The binder covers a largely nonpolar patch on the helices of a HigA family addiction module antidote protein. Acidic side chains line one edge of the patch, and loops flank it. Every structure and outcome here is a computed prediction, and none comes from an assay.

Target sequence: MFTLQKPMHPGEFIREVYLEPLELQIGTFAEKLGVDTSTVSRLVNQKADLSYEMALRLSKALGRSADSWMKMQIAYGLYRAQDKVNLEEVEVVYRPRNLDAPEKQVHEFYENI

Starting binder, a 63-residue minibinder: SVDWGKLTPLEQKVLPKFLPKIGRKIAEAAQAIADGIEVEKNKKRLEELLNKRHVVVEAFANP

Predicted structure:
């Protein structure tokens, strides 16, 4: 059973969708983007997150909107973070009154305001 | 689904090269599983390839 919920890192997307089919070398792509080759290398090897500045450069060079590029980075970052954040230690700021709620949960909420 | 009339010239160039390439990789992983070769490894690889194809197709369907 495959999962359709794993986002691609933007660098993986760039490498596989653009660089490989076009046979475009990292150095040539970096020149087109106006950045150092190391900047592109770190991105396409998934060693760096996509920056807002790079999203703007990619939108001109490759034609996708900067917003589309940043949405891809956001999806990847949130996916990666899911196993690293302990949401059980995070408390809801406000709970509407619920007559069916366990008394213990309601008591706990008020103590933390 | 991808609407070819709405793809830019660059997208029209890269998508037809990407889809057959990933399709061959998918077929190779599926054949290896059928042949009993490294079945667990190739099942994981197949899932990753199918997911990757889906992500790319969706990105071009929603540019």
């Amino acid at each position: 059973m495959f999962t359709l919920q794993k986002p691609m890192h933007p660098g993986e997307f760039i490498r596989e969708v653009y660089l490989e089919p076009l046979e475009l070398q990292i150095g040539t792509f970096a020149e087109k983007l106006g950045v150092d080759t190391s900047t592109v290398s770190r991105l396409v090897n998934q060693k760096a997150d996509l920056s807002y500045e790079m999203a703007l450069r990619l939108s001109k060079a490759l034609g996708r909107s900067a917003d589309s590029w940043m949405k891809m980075q956001i999806a990847y970052g949130l996916y990666r973070a899911q196993d690293k954040v302990n949401l059980e230690e995070v408390e809801v700021v406000y709970r509407p009154r619920n007559l069916d709620a366990p008394e213990k949960q309601v008591h706990e909420f008020y103590e933390n305001i | 689904s991808v609407d070819w009339g709405k793809l830019t010239p660059l997208e029209q160039k890269v998508l037809p090269k990407f889809l057959p390439k990933i399709g061959r990789k998918i077929a190779e992983a599926a054949q290896a599983i059928a042949d009993g070769i490294e079945v667990e490894k190739n099942k994981k690889r197949l899932e990753e390839l199918l997911n990757k194809r889906h992500v790319v197709v969706e990105a071009f369907a929603n540019p």

The binder's first helix lies across target Val17, Tyr18, Pro21 and Leu22, and its second across target Met8, Phe13 and Val17. Each candidate carries replacements in the binder and is compared with the parent, the best design up to that point.

## Candidate 1: Leu10Asn and Val56Asn

Carrying Leu10Asn and Val56Asn, the binder is predicted to interact far more weakly than the parent. Leu10 rests against target Tyr18, Leu22 and Leu62, and Val56 against target Phe13 and Val17. With both replaced, the binder cannot be placed reliably. Amides probably suit these nonpolar sites poorly, though the blame cannot be divided.

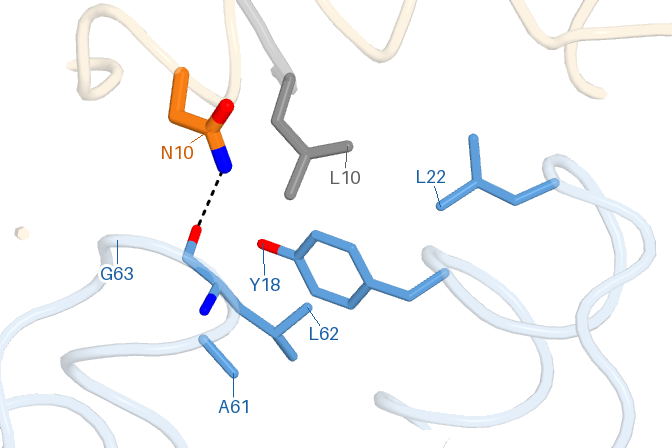
Leu10Asn near target Tyr18, Leu22 and Leu62, with the old side chain gray, the new one orange and target residues blue. These views use one predicted model apiece and draw its polar contacts as dashes; the text follows the consensus of the predictions, so the two can differ.

## Candidate 2: Phe18Trp

Phe18Trp on this target is a probable impairment. Either ring, projecting from the first helix, leans on target Val17, so the contacts do not explain the decline. The larger indole may simply fit less well.

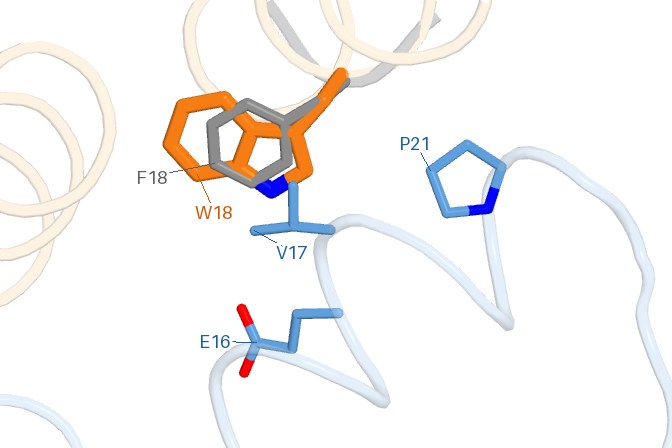
Phe18Trp beside target Glu16, Val17 and Pro21.

## Candidate 3: Glu11Met

Should the binder carry Glu11Met, its affinity is expected to rise. Glu11, in the first helix, only grazes target Arg64, whereas methionine settles against it. The binder's terminal Pro63 also gains a backbone hydrogen bond to target Ser68. A flexible nonpolar chain plausibly makes better use of the arginine's hydrocarbon stem than the acid makes of its charge. Glu11Met is carried forward.

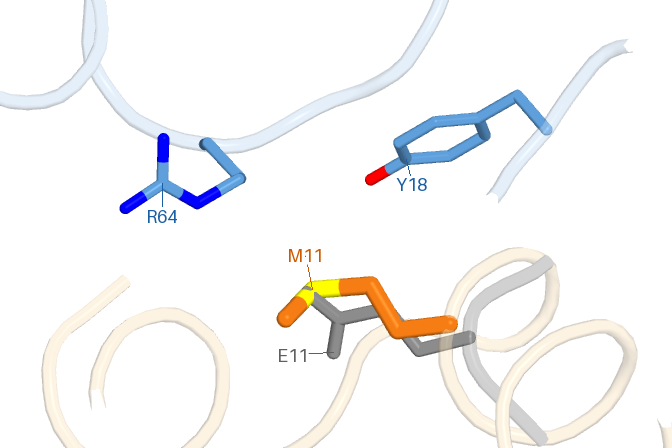
Glu11Met beside target Tyr18 and Arg64.

## Candidate 4: Lys52Tyr and Asn62Lys

With Lys52Tyr and Asn62Lys, the modelled interaction is much weaker than the parent's. Lys52, in the second helix, lies against target Met8 and forms salt bridges with target Glu12 and Glu16. Asn62, in the tail, only brushes target Arg64 and Ser68. No dependable complex emerges. Losing the salt bridges is a likely cause, but a lysine near the target's arginine could also hurt.

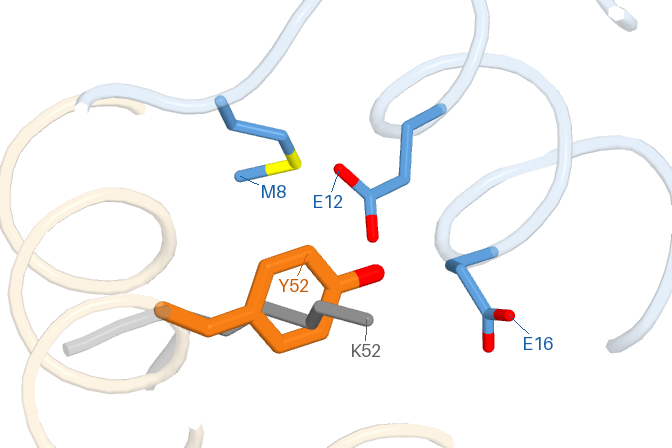
Lys52Tyr beside target Met8, Glu12 and Glu16.

## Candidate 5: Pro63Ala

Pro63Ala is a probable impairment, and a large one. The proline makes backbone hydrogen bonds to target Ser65 and Ser68, while alanine keeps only a glancing contact with target Arg64. Binder Asn51 also stops resting against target Lys6. The rigid ring may hold the chain end in a shape suited to those bonds.

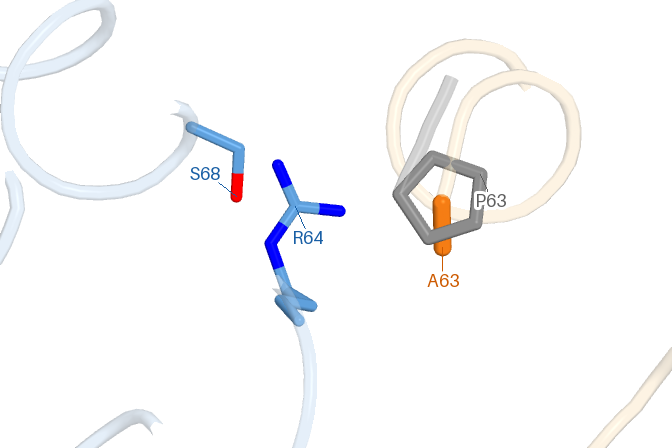
Pro63Ala beside target Arg64 and Ser68.

## Candidate 6: Phe18Asn

Should the binder carry Phe18Asn, its predicted affinity falls sharply. In this parent Phe18 touches target Glu16 and Val17, and with asparagine the binder's placement becomes uncertain. Together with the tryptophan result, this suggests a site that prefers a nonpolar ring of moderate size.

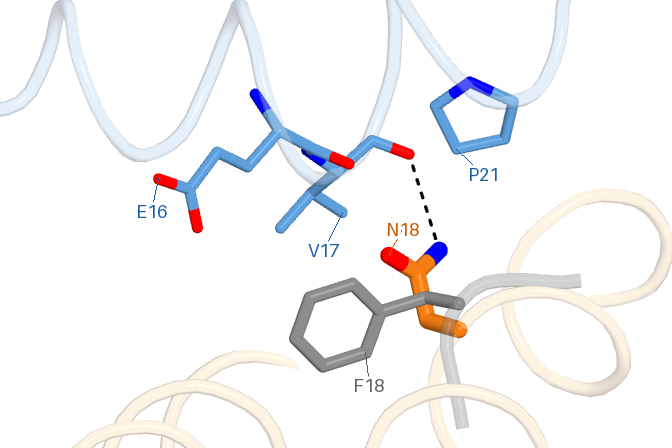
Phe18Asn beside target Glu16, Val17 and Pro21.

## Candidate 7: Glu58Leu and Ala59Val

Carrying Glu58Leu and Ala59Val, the binder forms a far weaker computed interaction than the parent. Both sit late in the second helix. Glu58 has no lasting contact, but Ala59 nestles against target Phe13 and makes a backbone hydrogen bond to target Arg64. The candidate yields no trustworthy complex. Branched valine may crowd this close approach, although neither replacement is tested alone.

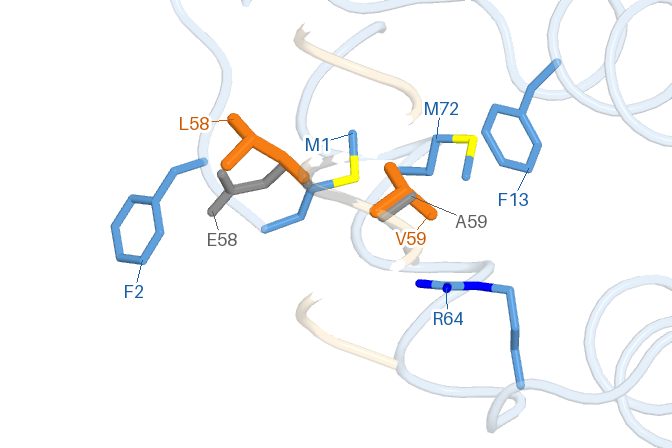
Ala59Val and Glu58Leu with target Phe13, Arg64 and Met72.

## Candidate 8: Lys52Arg and Pro63Phe

Lys52Arg with Pro63Phe amounts to a probable severe impairment. The binder has no reliable placement, leaving neither Lys52's salt bridges nor Pro63's bonds to the target serines established. Arginine keeps the charge but changes its geometry. Since replacing Pro63 alone is already costly, the result says little about arginine itself.

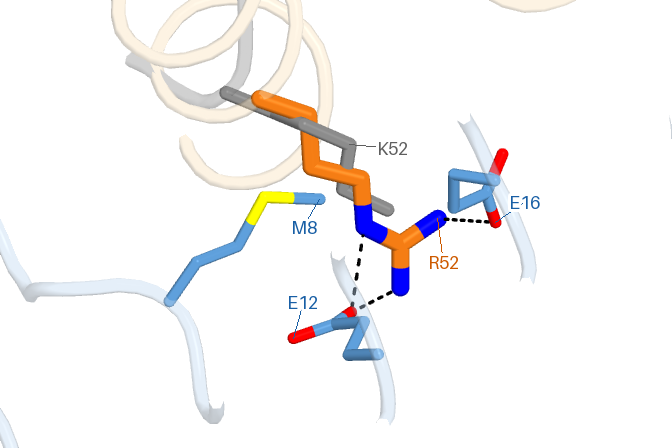
Lys52Arg beside target Met8, Glu12 and Glu16.

## Candidate 9: Lys13Leu and Pro20Lys

Should the binder carry Lys13Leu and Pro20Lys, its affinity is predicted to rise. Residue 13 meets target Leu22 before and after, and leucine may be the better nonpolar partner. Residue 20 makes no persistent contact in either form, but removing a proline could steady the first helix. Neither can be credited separately, and both are carried forward.

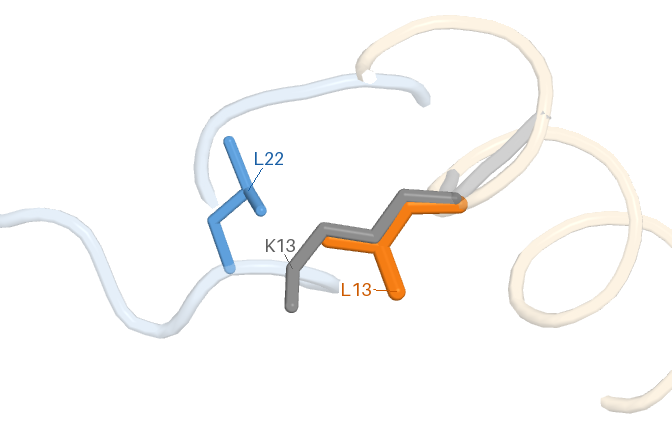
Lys13Leu beside target Leu22.

## Candidate 10: Val14Trp and His54Thr

With Val14Trp and His54Thr, the binder's predicted interaction is far weaker than the parent's. Val14, in the first helix, sits among target Val17, Tyr18 and Leu22. His54, in the second, lies against target Gln5 and hydrogen-bonds to it. No convincing complex forms in the model. Tryptophan may be too bulky, threonine may be too short to reach Gln5, or both.

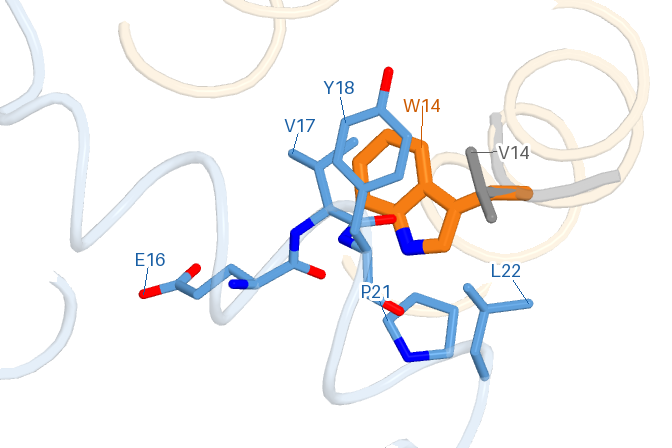
Val14Trp, laid onto the parent's pose, among target Val17, Tyr18, Pro21 and Leu22.

## Candidate 11: Val14Thr

Val14Thr is a probable major impairment. Threonine still meets target Tyr18 and Leu22 but loses Val17. Binder Val56 picks up target Met8, while the tail loses Asn62's backbone hydrogen bond to target Ser68 and Pro63's contact with target Arg64. Threonine is nearly valine's shape, so the cost likely comes from putting a hydroxyl in a nonpolar site.

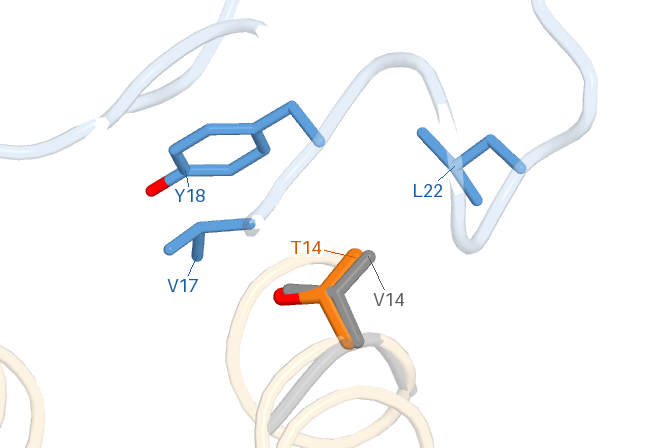
Val14Thr among target Val17, Tyr18 and Leu22.

## Candidate 12: Phe18Trp and Val55Asn

Should the binder carry Phe18Trp and Val55Asn, its expected affinity falls. Tryptophan keeps target Val17 and adds Glu16. In the second helix, Asn55 trades valine's contacts with target Gln5 and Met8 for a hydrogen bond to the backbone of target Lys6. Binder Phe60 gains target Tyr18, and binder Asn51 loses its packing against Lys6. Phe18Trp alone also sets an earlier parent back, so the effect of Val55Asn is unclear.

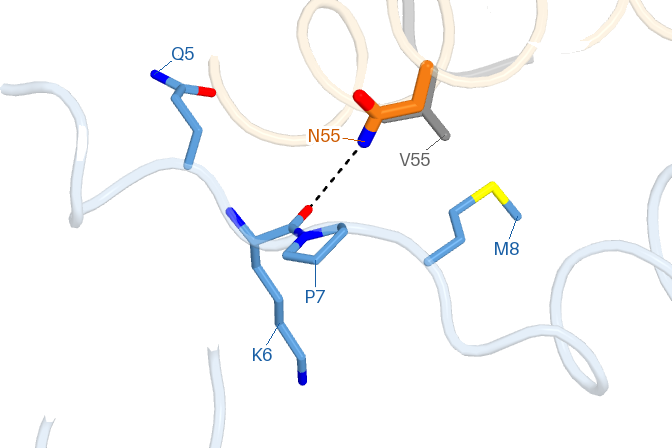
Val55Asn beside target Gln5, Lys6, Pro7 and Met8.

## Candidate 13: Phe60Tyr

Carrying Phe60Tyr, the binder is computed to interact much more weakly than the parent. The ring, at the end of the second helix, stays against target Phe13 and Val17 and adds a hydrogen bond to target Tyr18. However, binder Asn62 loses its bond to target Ser68, and Pro63 leaves target Arg64. Accommodating the hydroxyl may disturb the tail, costing more than the new bond returns.

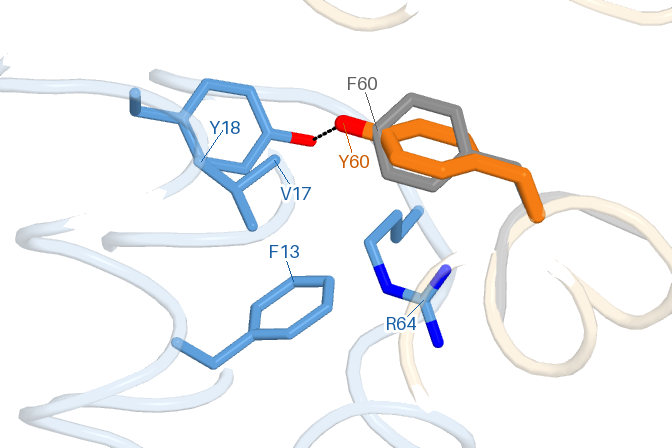
Phe60Tyr among target Phe13, Val17, Tyr18 and Arg64.

## Candidate 14: Leu15Phe

Leu15Phe on this target is a probable wash. Neither side chain at this first-helix position engages the target consistently, which may be why the extra bulk is tolerated. Binder Pro63 loses its contact with target Arg64, evidently at little cost. The parent keeps leucine.

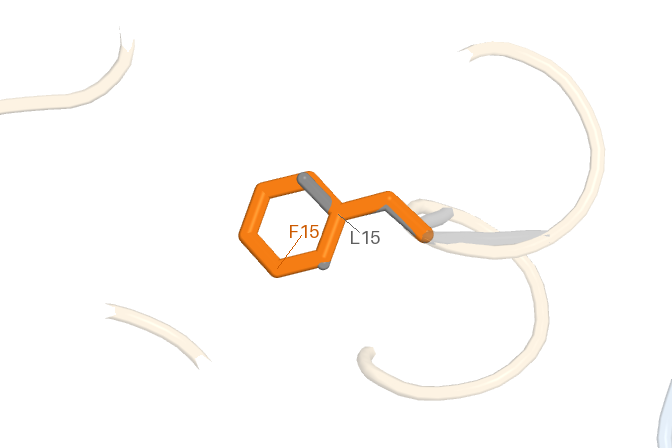
Leu15Phe, with no target residue close enough to be drawn.

## Candidate 15: Phe60Tyr and Pro63Ile

Should the binder carry Phe60Tyr and Pro63Ile, its modelled affinity falls. Tyr60 keeps target Phe13 and Val17, bonds to Tyr18 and also reaches Arg64. Ile63 gives up proline's hold on target Arg64, Ser65 and Ser68, and binder Asn62 loses its bond to Ser68. The decline is milder than with Phe60Tyr alone, which the contacts do not readily explain.

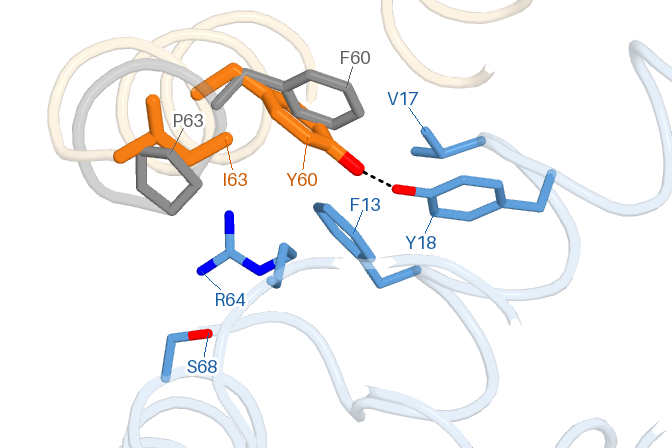
Phe60Tyr and Pro63Ile with target Phe13, Val17, Tyr18, Arg64 and Ser68.

## Candidate 16: Lys17Arg and Phe18Asn

With Lys17Arg and Phe18Asn, the predicted interaction is far weaker than the parent's. Arg17 keeps lysine's contact with target Pro21 and bonds to its backbone. Asn18 stays by target Val17 and bonds to the backbone of target Glu16. Meanwhile, binder Val56 loses target Phe13, and Pro63 loses target Arg64. The new hydrogen bonds apparently cannot make up for lost nonpolar packing, and Phe18Asn alone could account for the drop.

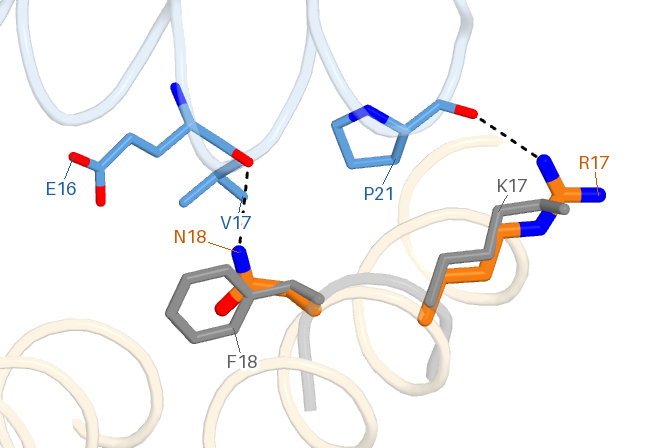
Phe18Asn and Lys17Arg beside target Glu16, Val17 and Pro21.

## Candidate 17: Lys17Phe

Lys17Phe is a probable impairment. Phenylalanine rests on target Pro21 as lysine does, and binder Val14 now reaches Pro21 too, so the contacts offer no explanation. Lysine's charge may be useful near target Glu20, although no salt bridge between them appears.

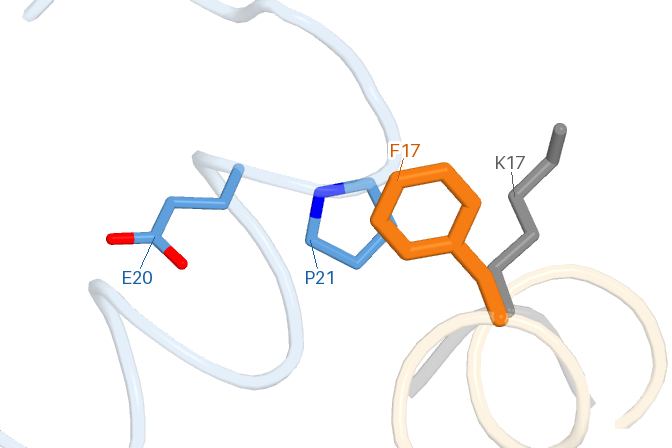
Lys17Phe beside target Glu20 and Pro21.

## Candidate 18: Phe60Gln

Should the binder carry Phe60Gln, its affinity is expected to fall steeply. Where phenylalanine sits firmly against target Phe13 and Val17, glutamine only skims Phe13 and Arg64. The binder shifts, its Met11 and Pro63 both leave Arg64, and Asn62 loses its bond to target Ser68. As with tyrosine, a polar group here seems to unsettle the tail.

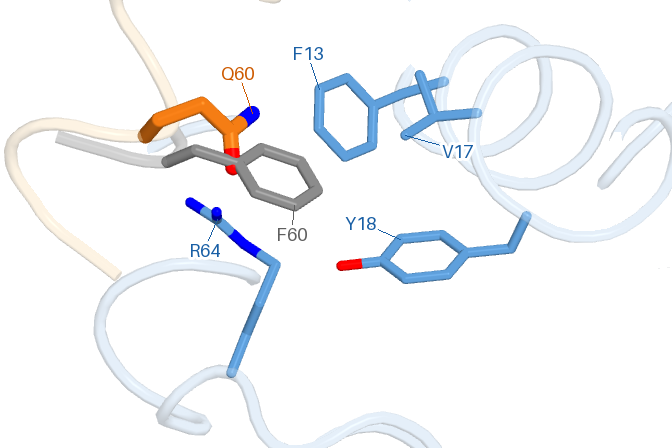
Phe60Gln among target Phe13, Val17, Tyr18 and Arg64.

## The resulting design

Candidate 9 is the best overall, carrying Glu11Met, Lys13Leu and Pro20Lys. Its interface is modelled with confidence, and it is predicted to bind far better than the starting design.

Final sequence: SVDWGKLTPLMQLVLPKFLKKIGRKIAEAAQAIADGIEVEKNKKRLEELLNKRHVVVEAFANP

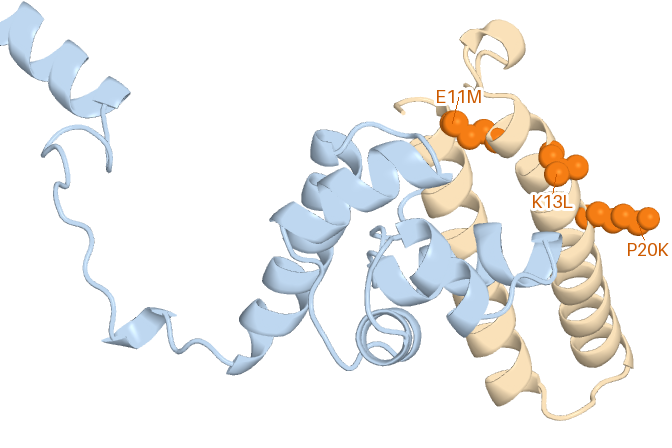
The final complex, with the target pale blue, the binder pale orange and side chains that differ from the start as orange spheres.

## What this target wants

The predictions favor a closely fitted nonpolar face over target Phe13, Val17, Tyr18 and Leu22. Binder Val14, Phe18 and Phe60 have the clearest support, since each declines when replaced alone. Leu10, Leu13, Val55, Val56 and the small Ala59 complete that face, though they are changed only in pairs. Against target Arg64, binder position 11 does better with methionine than with glutamate.

At the rim, the predictions favor keeping binder Lys17 by target Pro21, and Pro63 with the tail's backbone bonds to target Ser65 and Ser68. The best model also has binder Lys52 paired with target Glu12 and Glu16, Lys21 with Glu20, Asn51 with Lys6 and His54 with Gln5, but none of these is tested in isolation.

They disfavor polar groups at binder positions 14, 18 and 60, even where a hydrogen bond is gained. They also disfavor a larger ring at position 18, phenylalanine at 17, and loss of the terminal proline.